# Mutating a minibinder against an AsnC family protein

Our target was an AsnC family protein from Pseudomonadota.

Target sequence: MQTIFVQFKCRPGAAYRVADRLVEEIEEISEVYSTSGHYDLIAKFYLDPERDIGHFVTERLQVLDGVSDTFTTVAFKAFGRG

Starting minibinder sequence: SGWTIVGSNYLRNEEIGSELFIFELEDEDGDIYQAVVHIDPDDEIEISSLSNDDTEIPPPPEVEDLILDYIEAFR

Every structure and every effect on binding described here was predicted by computer, and none was measured.

## Ser48Gly

Let us begin with Ser48Gly, in the binder's fourth strand, which weakened the modelled interaction. The serine had only brushed the target, at Phe5 and along the stretch from Thr73 to Phe76. Glycine stayed close to that stretch but no longer reached Phe5.

So small a loss of contact may not have been the whole story. Glycine also makes a strand more flexible, and the binder residues on either side, Ile47 and Ser49, paired with the target's backbone. We kept the starting design as the parent, meaning the best design so far, against which each mutant was compared.

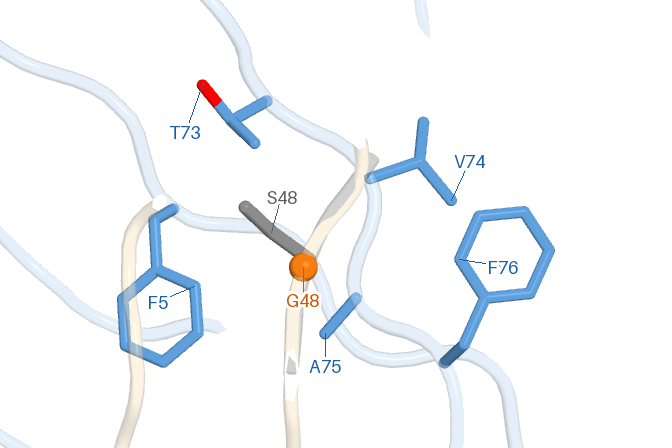
Ser48Gly, with the old side chain in gray, the new residue in orange, and target residues Phe5, Thr73, Val74, Ala75 and Phe76 in blue. Throughout, dashed lines are the polar contacts of just the one model drawn; the text follows the consensus of the predictions, so the two can differ.

## Arg12Val

Arg12Val, in the first strand, was predicted to be neutral. Arginine and valine each only grazed the target's Tyr33, which suggests that the interface made little use of the long, charged side chain. Elsewhere, binder Glu46 picked up packing against target Thr3, with no evident benefit. The mutation was not kept.

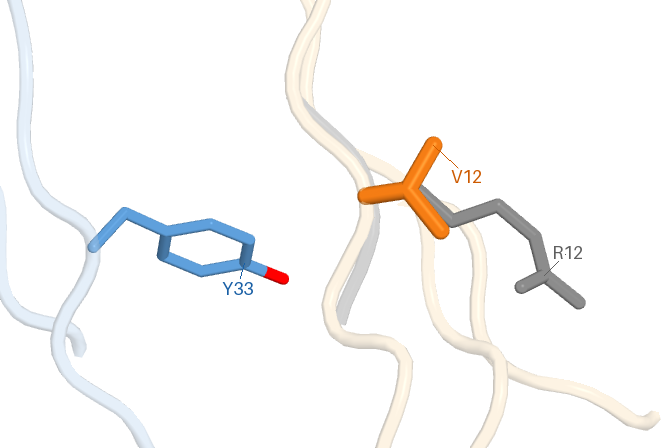
Arg12Val beside the target's Tyr33.

## Gln34Ser

In the third strand, Gln34Ser scored about level with the parent. Glutamine had made a hydrogen bond to target Gln7, whereas the shorter serine rested against target Phe71. Binder Ser49 also lost its packing against target Phe76. Either the gains and losses balanced, or none of these contacts mattered much. The parent stayed as it was.

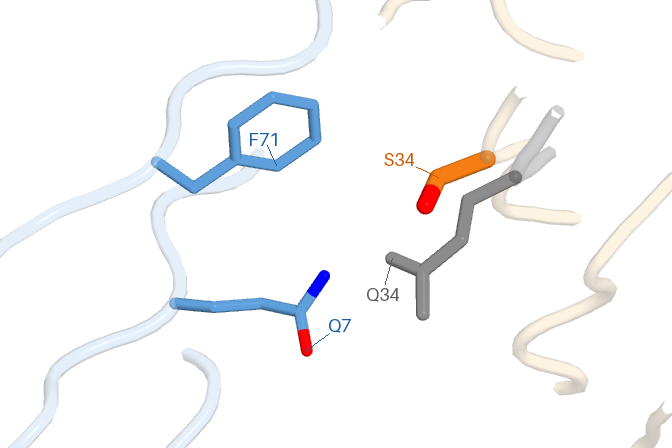
Gln34Ser with target residues Gln7 and Phe71.

## Val36Thr

Val36Thr, further along the same strand, was expected to hurt binding. Valine had sat against both Phe5 and Ile42 of the target, and threonine kept only the contact with Phe5. These side chains have nearly the same shape, but threonine carries a hydroxyl in place of a methyl group. The likely problem was a polar group facing a hydrophobic patch, which could offer little in return for displacing its water. Valine remained in the parent.

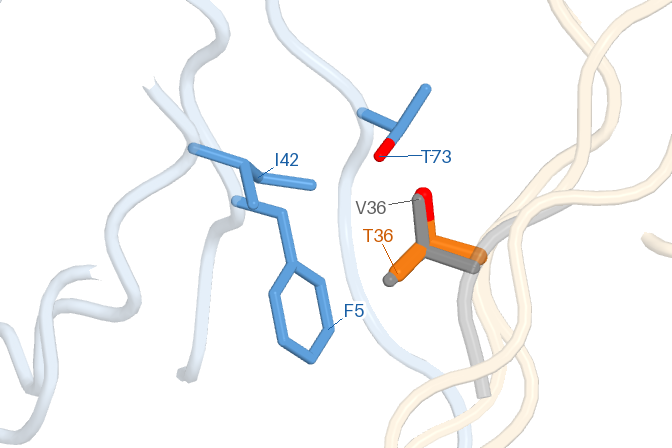
Val36Thr with the target's Phe5, Ile42 and Thr73.

## His38Phe

With His38Phe, also in the third strand, the modelled interaction got much weaker. Histidine had packed against the target's Phe5 and Lys44 while hydrogen bonding to its Glu31 and Lys44. The mutant could not be placed on the target with confidence, so we had no new contacts to inspect. Phenylalanine offers a ring but lacks histidine's nitrogens, making the loss of those hydrogen bonds a plausible cause. The mutant was discarded.

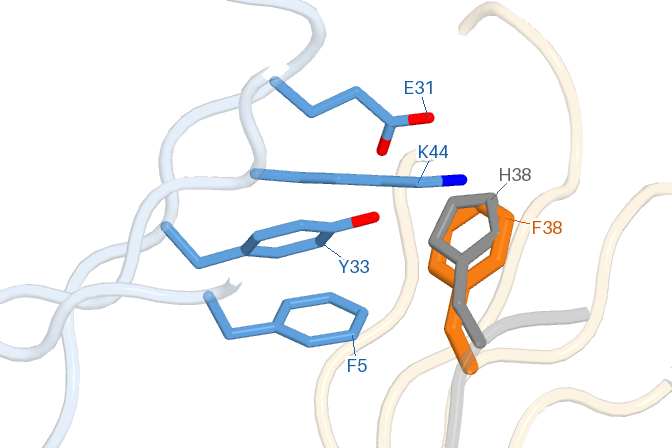
His38Phe among target residues Phe5, Glu31, Tyr33 and Lys44.

## His38Trp

His38Trp, at the same position, scored far below the parent. Again, no reliable bound arrangement emerged. Tryptophan can donate a hydrogen bond, but it is much larger than histidine and has no equivalent acceptor nitrogen. Taken together, the two mutants suggested that the site beside target Glu31 and Lys44 suited a compact, polar ring, and that aromatic character alone was not enough. Histidine stayed.

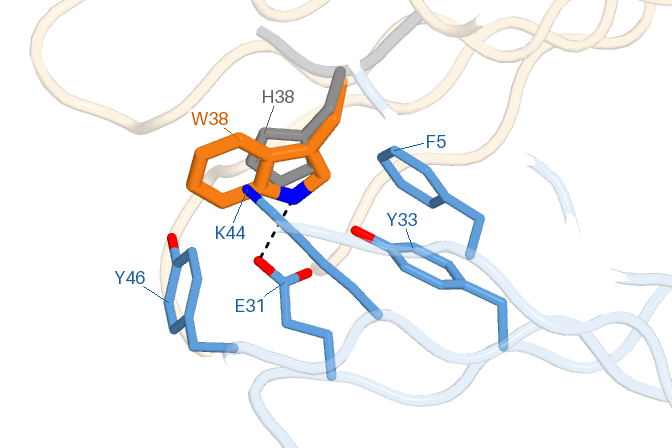
His38Trp among target residues Phe5, Glu31, Tyr33, Lys44 and Tyr46.

## Ile22Tyr

Moving to the second strand, Ile22Tyr was predicted to be strongly deleterious. The binder's isoleucine had made a hydrophobic contact with target Ile42. With tyrosine, the binding geometry was too uncertain to interpret. Perhaps a long, rigid ring with a polar tip could not fit where the smaller aliphatic side chain had sat. The parent was unchanged.

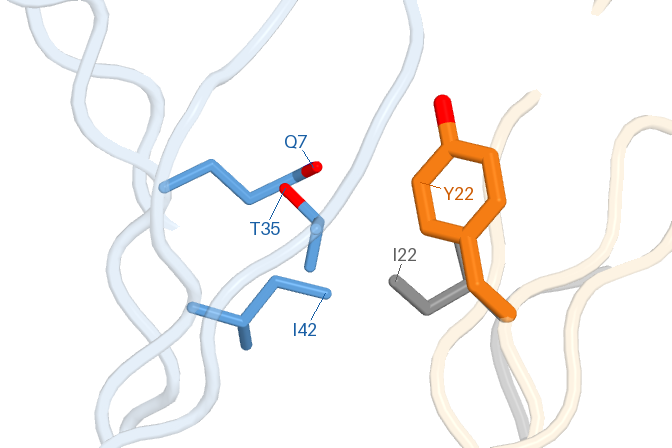
Ile22Tyr with the target's Gln7, Thr35 and Ile42.

## Ser48Val

Back in the fourth strand, Ser48Val scored below the parent. Where serine had made only glancing contact, valine packed against target Phe5, Thr73, Val74 and Ala75. Other contacts appeared too: binder Asp43 met target Arg81, binder Glu64 met target Lys77, and binder Glu56 hydrogen bonded to the backbone of target Val74. Meanwhile, the hydrogen bond from binder Glu46 to target Thr3 disappeared.

Notice that added contacts did not bring a better prediction. The branched side chain may have nudged the paired strands into a less favorable fit, although the contacts alone did not settle the matter. We retained serine.

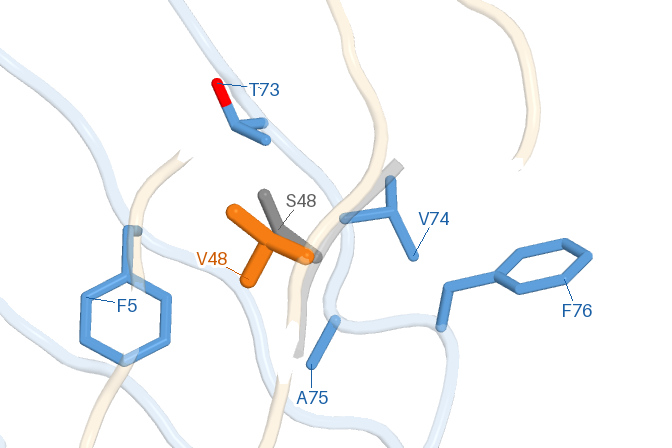
Ser48Val with target residues Phe5, Thr73, Val74, Ala75 and Phe76.

## Glu19Tyr

With Glu19Tyr, in the second strand, the modelled interaction got much stronger. Yet tyrosine, like the glutamate before it, only skimmed the target's Tyr33. The contacts changed elsewhere, in and around the binder's fourth strand. There, Ile45 gained packing against target Ala78, Glu46 against target Thr3, and Ser48 against target Phe5. Binder Ser49 gave up its packing against target Phe76 and its side-chain hydrogen bond to the backbone of target Val74.

The direct contacts did not explain the gain. Tyrosine favors strands more than glutamate does, and the mutation removed a negative charge, so an indirect effect on the binder's sheet was one possibility. This mutant became the new parent.

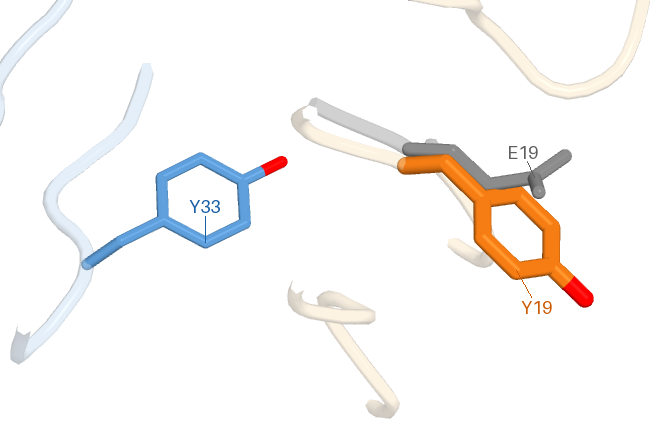
Glu19Tyr beside the target's Tyr33.

## Ser48Gly, revisited

Ser48Gly, now made on the Glu19Tyr parent, was predicted to be deleterious. In this background serine had packed against target Phe5, while glycine made only faint contact with the target's Phe5, Val74 and Ala75. Binder Ser49 recovered its hydrogen bond to the backbone of target Val74, but that evidently did not compensate.

Glycine had now fared worse in both backgrounds, and valine in the original one. The position seemed to suit a small side chain, with a cost for either removing it or adding bulk. Serine stayed.

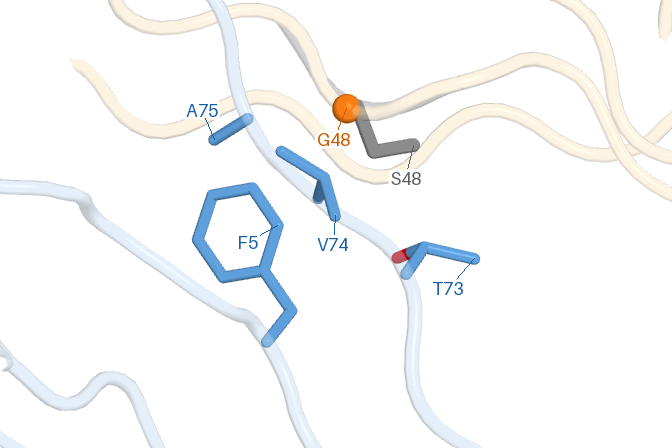
Ser48Gly with the target's Phe5, Thr73, Val74 and Ala75.

## Glu56Leu

Glu56Leu, in the sixth strand, left the modelled interaction essentially unchanged. Glutamate had lain at the fringe of target Thr72, Thr73 and Val74, and leucine made similarly light contact with target Phe71, Thr72 and Thr73. A hydrophobic side chain generally pays off when it becomes buried, and this one apparently found nowhere to settle. It was not carried forward.

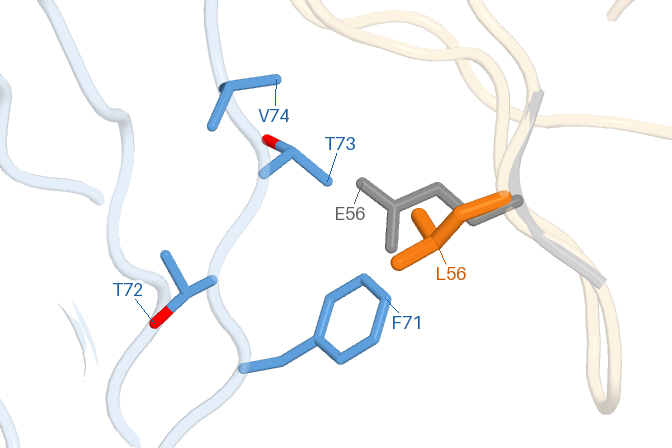
Glu56Leu alongside target residues Phe71, Thr72, Thr73 and Val74.

## Ser18Tyr

Ser18Tyr, in the second strand, was expected to hurt binding severely. The small serine had hydrogen bonded to the target's Glu31 and Tyr33, and the mutant gave no trustworthy model of the complex. Tyrosine has a hydroxyl too, but holds it much farther from the backbone. It probably could not reproduce those bonds, and its ring may have crowded the site. We kept the parent.

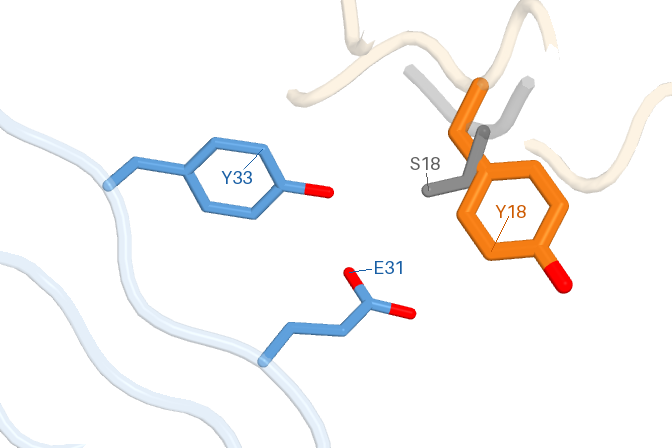
Ser18Tyr with the target's Glu31 and Tyr33.

## Glu44Thr

In the fourth strand, Glu44Thr scored far below the parent. Binder Glu44 had formed a salt bridge with target Lys77, whereas the short, uncharged threonine scarcely reached that lysine. The simplest reading was that this position needed both reach and negative charge, although a single substitution could not separate the two. Glutamate was retained.

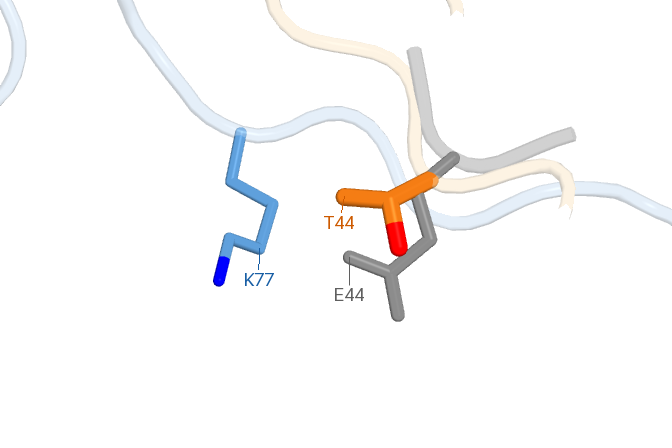
Glu44Thr beside the target's Lys77.

## Asn13Ile

Asn13Ile, in the first strand, greatly weakened the modelled interaction. Asparagine had hydrogen bonded to target Glu31 while lying against target Tyr33. How the mutant would sit on the target was left unresolved. Isoleucine's side chain cannot make that hydrogen bond, and it would presumably have presented a nonpolar surface to a charged carboxylate. This mutant was set aside.

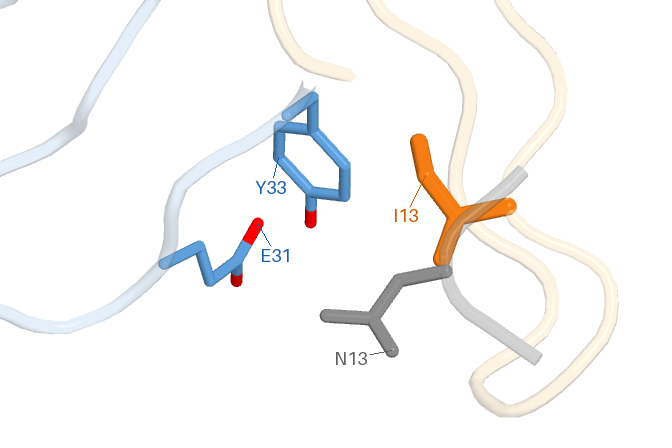
Asn13Ile with target residues Glu31 and Tyr33.

## Val36Leu

Back in the third strand, Val36Leu was predicted to be beneficial. Leucine preserved valine's packing against target Phe5 and Ile42 and also reached target Gln7.

Compare this with threonine, tried here on the earlier parent, which added polarity and lost a contact. Leucine stayed hydrophobic and added a carbon, so it probably filled the space over the target's sheet more completely. The mutation joined Glu19Tyr in the new parent.

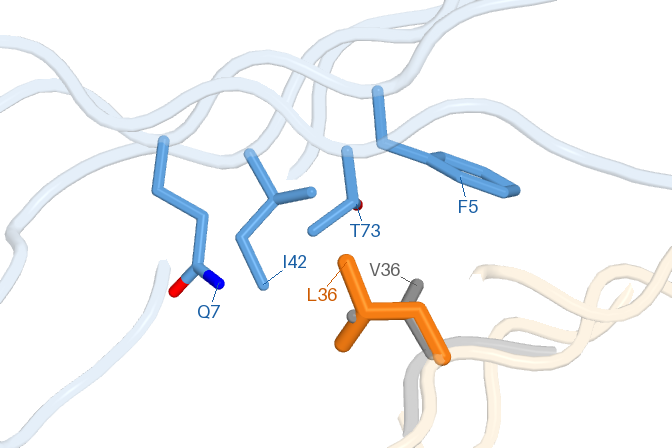
Val36Leu with the target's Phe5, Gln7, Ile42 and Thr73.

## Glu56Arg

Glu56Arg, in the sixth strand, was expected neither to help nor to hurt. Glutamate had only grazed the target from Thr72 to Val74, while arginine packed against target Phe71 and hydrogen bonded to the backbone of target Thr72. The cost of ordering a long, flexible side chain may have offset those contacts. Since leucine had also been neutral, this position may simply have contributed little. The parent kept its glutamate.

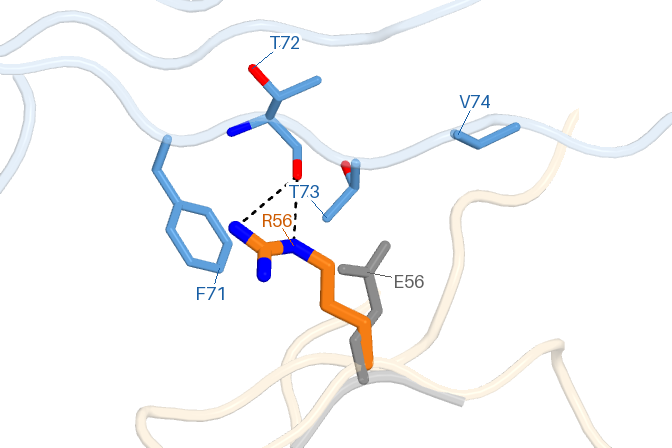
Glu56Arg alongside target residues Phe71, Thr72, Thr73 and Val74.

## Glu19Tyr/Val36Leu

The best design overall was Glu19Tyr/Val36Leu. It scored far above the starting minibinder, and its interface was predicted with confidence.

Final sequence: SGWTIVGSNYLRNEEIGSYLFIFELEDEDGDIYQALVHIDPDDEIEISSLSNDDTEIPPPPEVEDLILDYIEAFR

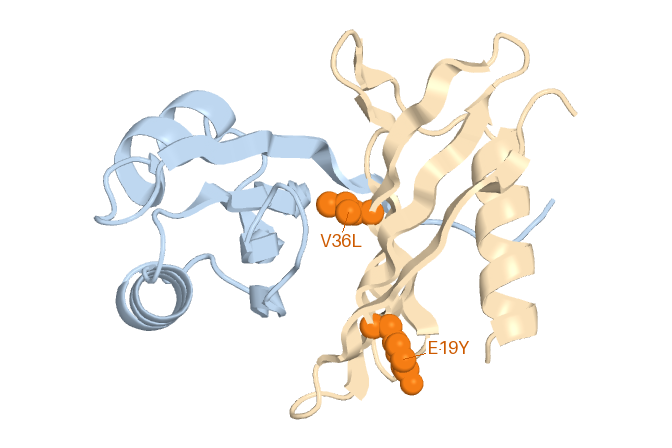
The whole final complex, with the target in pale blue, the binder in pale orange and the Glu19Tyr/Val36Leu side chains as orange spheres.

So what did this target want from a binder? Over its Phe5 and Ile42, the predictions favored aliphatic side chains, supplied by binder Leu20, Ile22 and Leu36. Beside that patch, the target's Glu31, Tyr33 and Lys44 were best served by compact hydrogen-bonding partners: binder Asn13, Ser18 and His38.

Along the target's edge, binder Ile45, Ile47 and Ser49 paired backbone to backbone with target Ala78, Phe76 and Val74. Here the predictions favored a small serine at binder position 48 and a glutamate at position 44 to meet target Lys77. They also strongly preferred tyrosine to glutamate at binder position 19, for reasons that remained unclear, while positions 12, 34 and 56 tolerated the mutations tried.

As for what to avoid in the binder, the predictions argued against large aromatic replacements at positions 18, 22 and 38, a nonpolar residue at 13, a polar one at 36, loss of the acidic side chain at 44, and glycine or valine at 48. They favored filling the hydrophobic patch a little more fully while keeping the polar partners of target Glu31, Lys44 and Lys77 in place.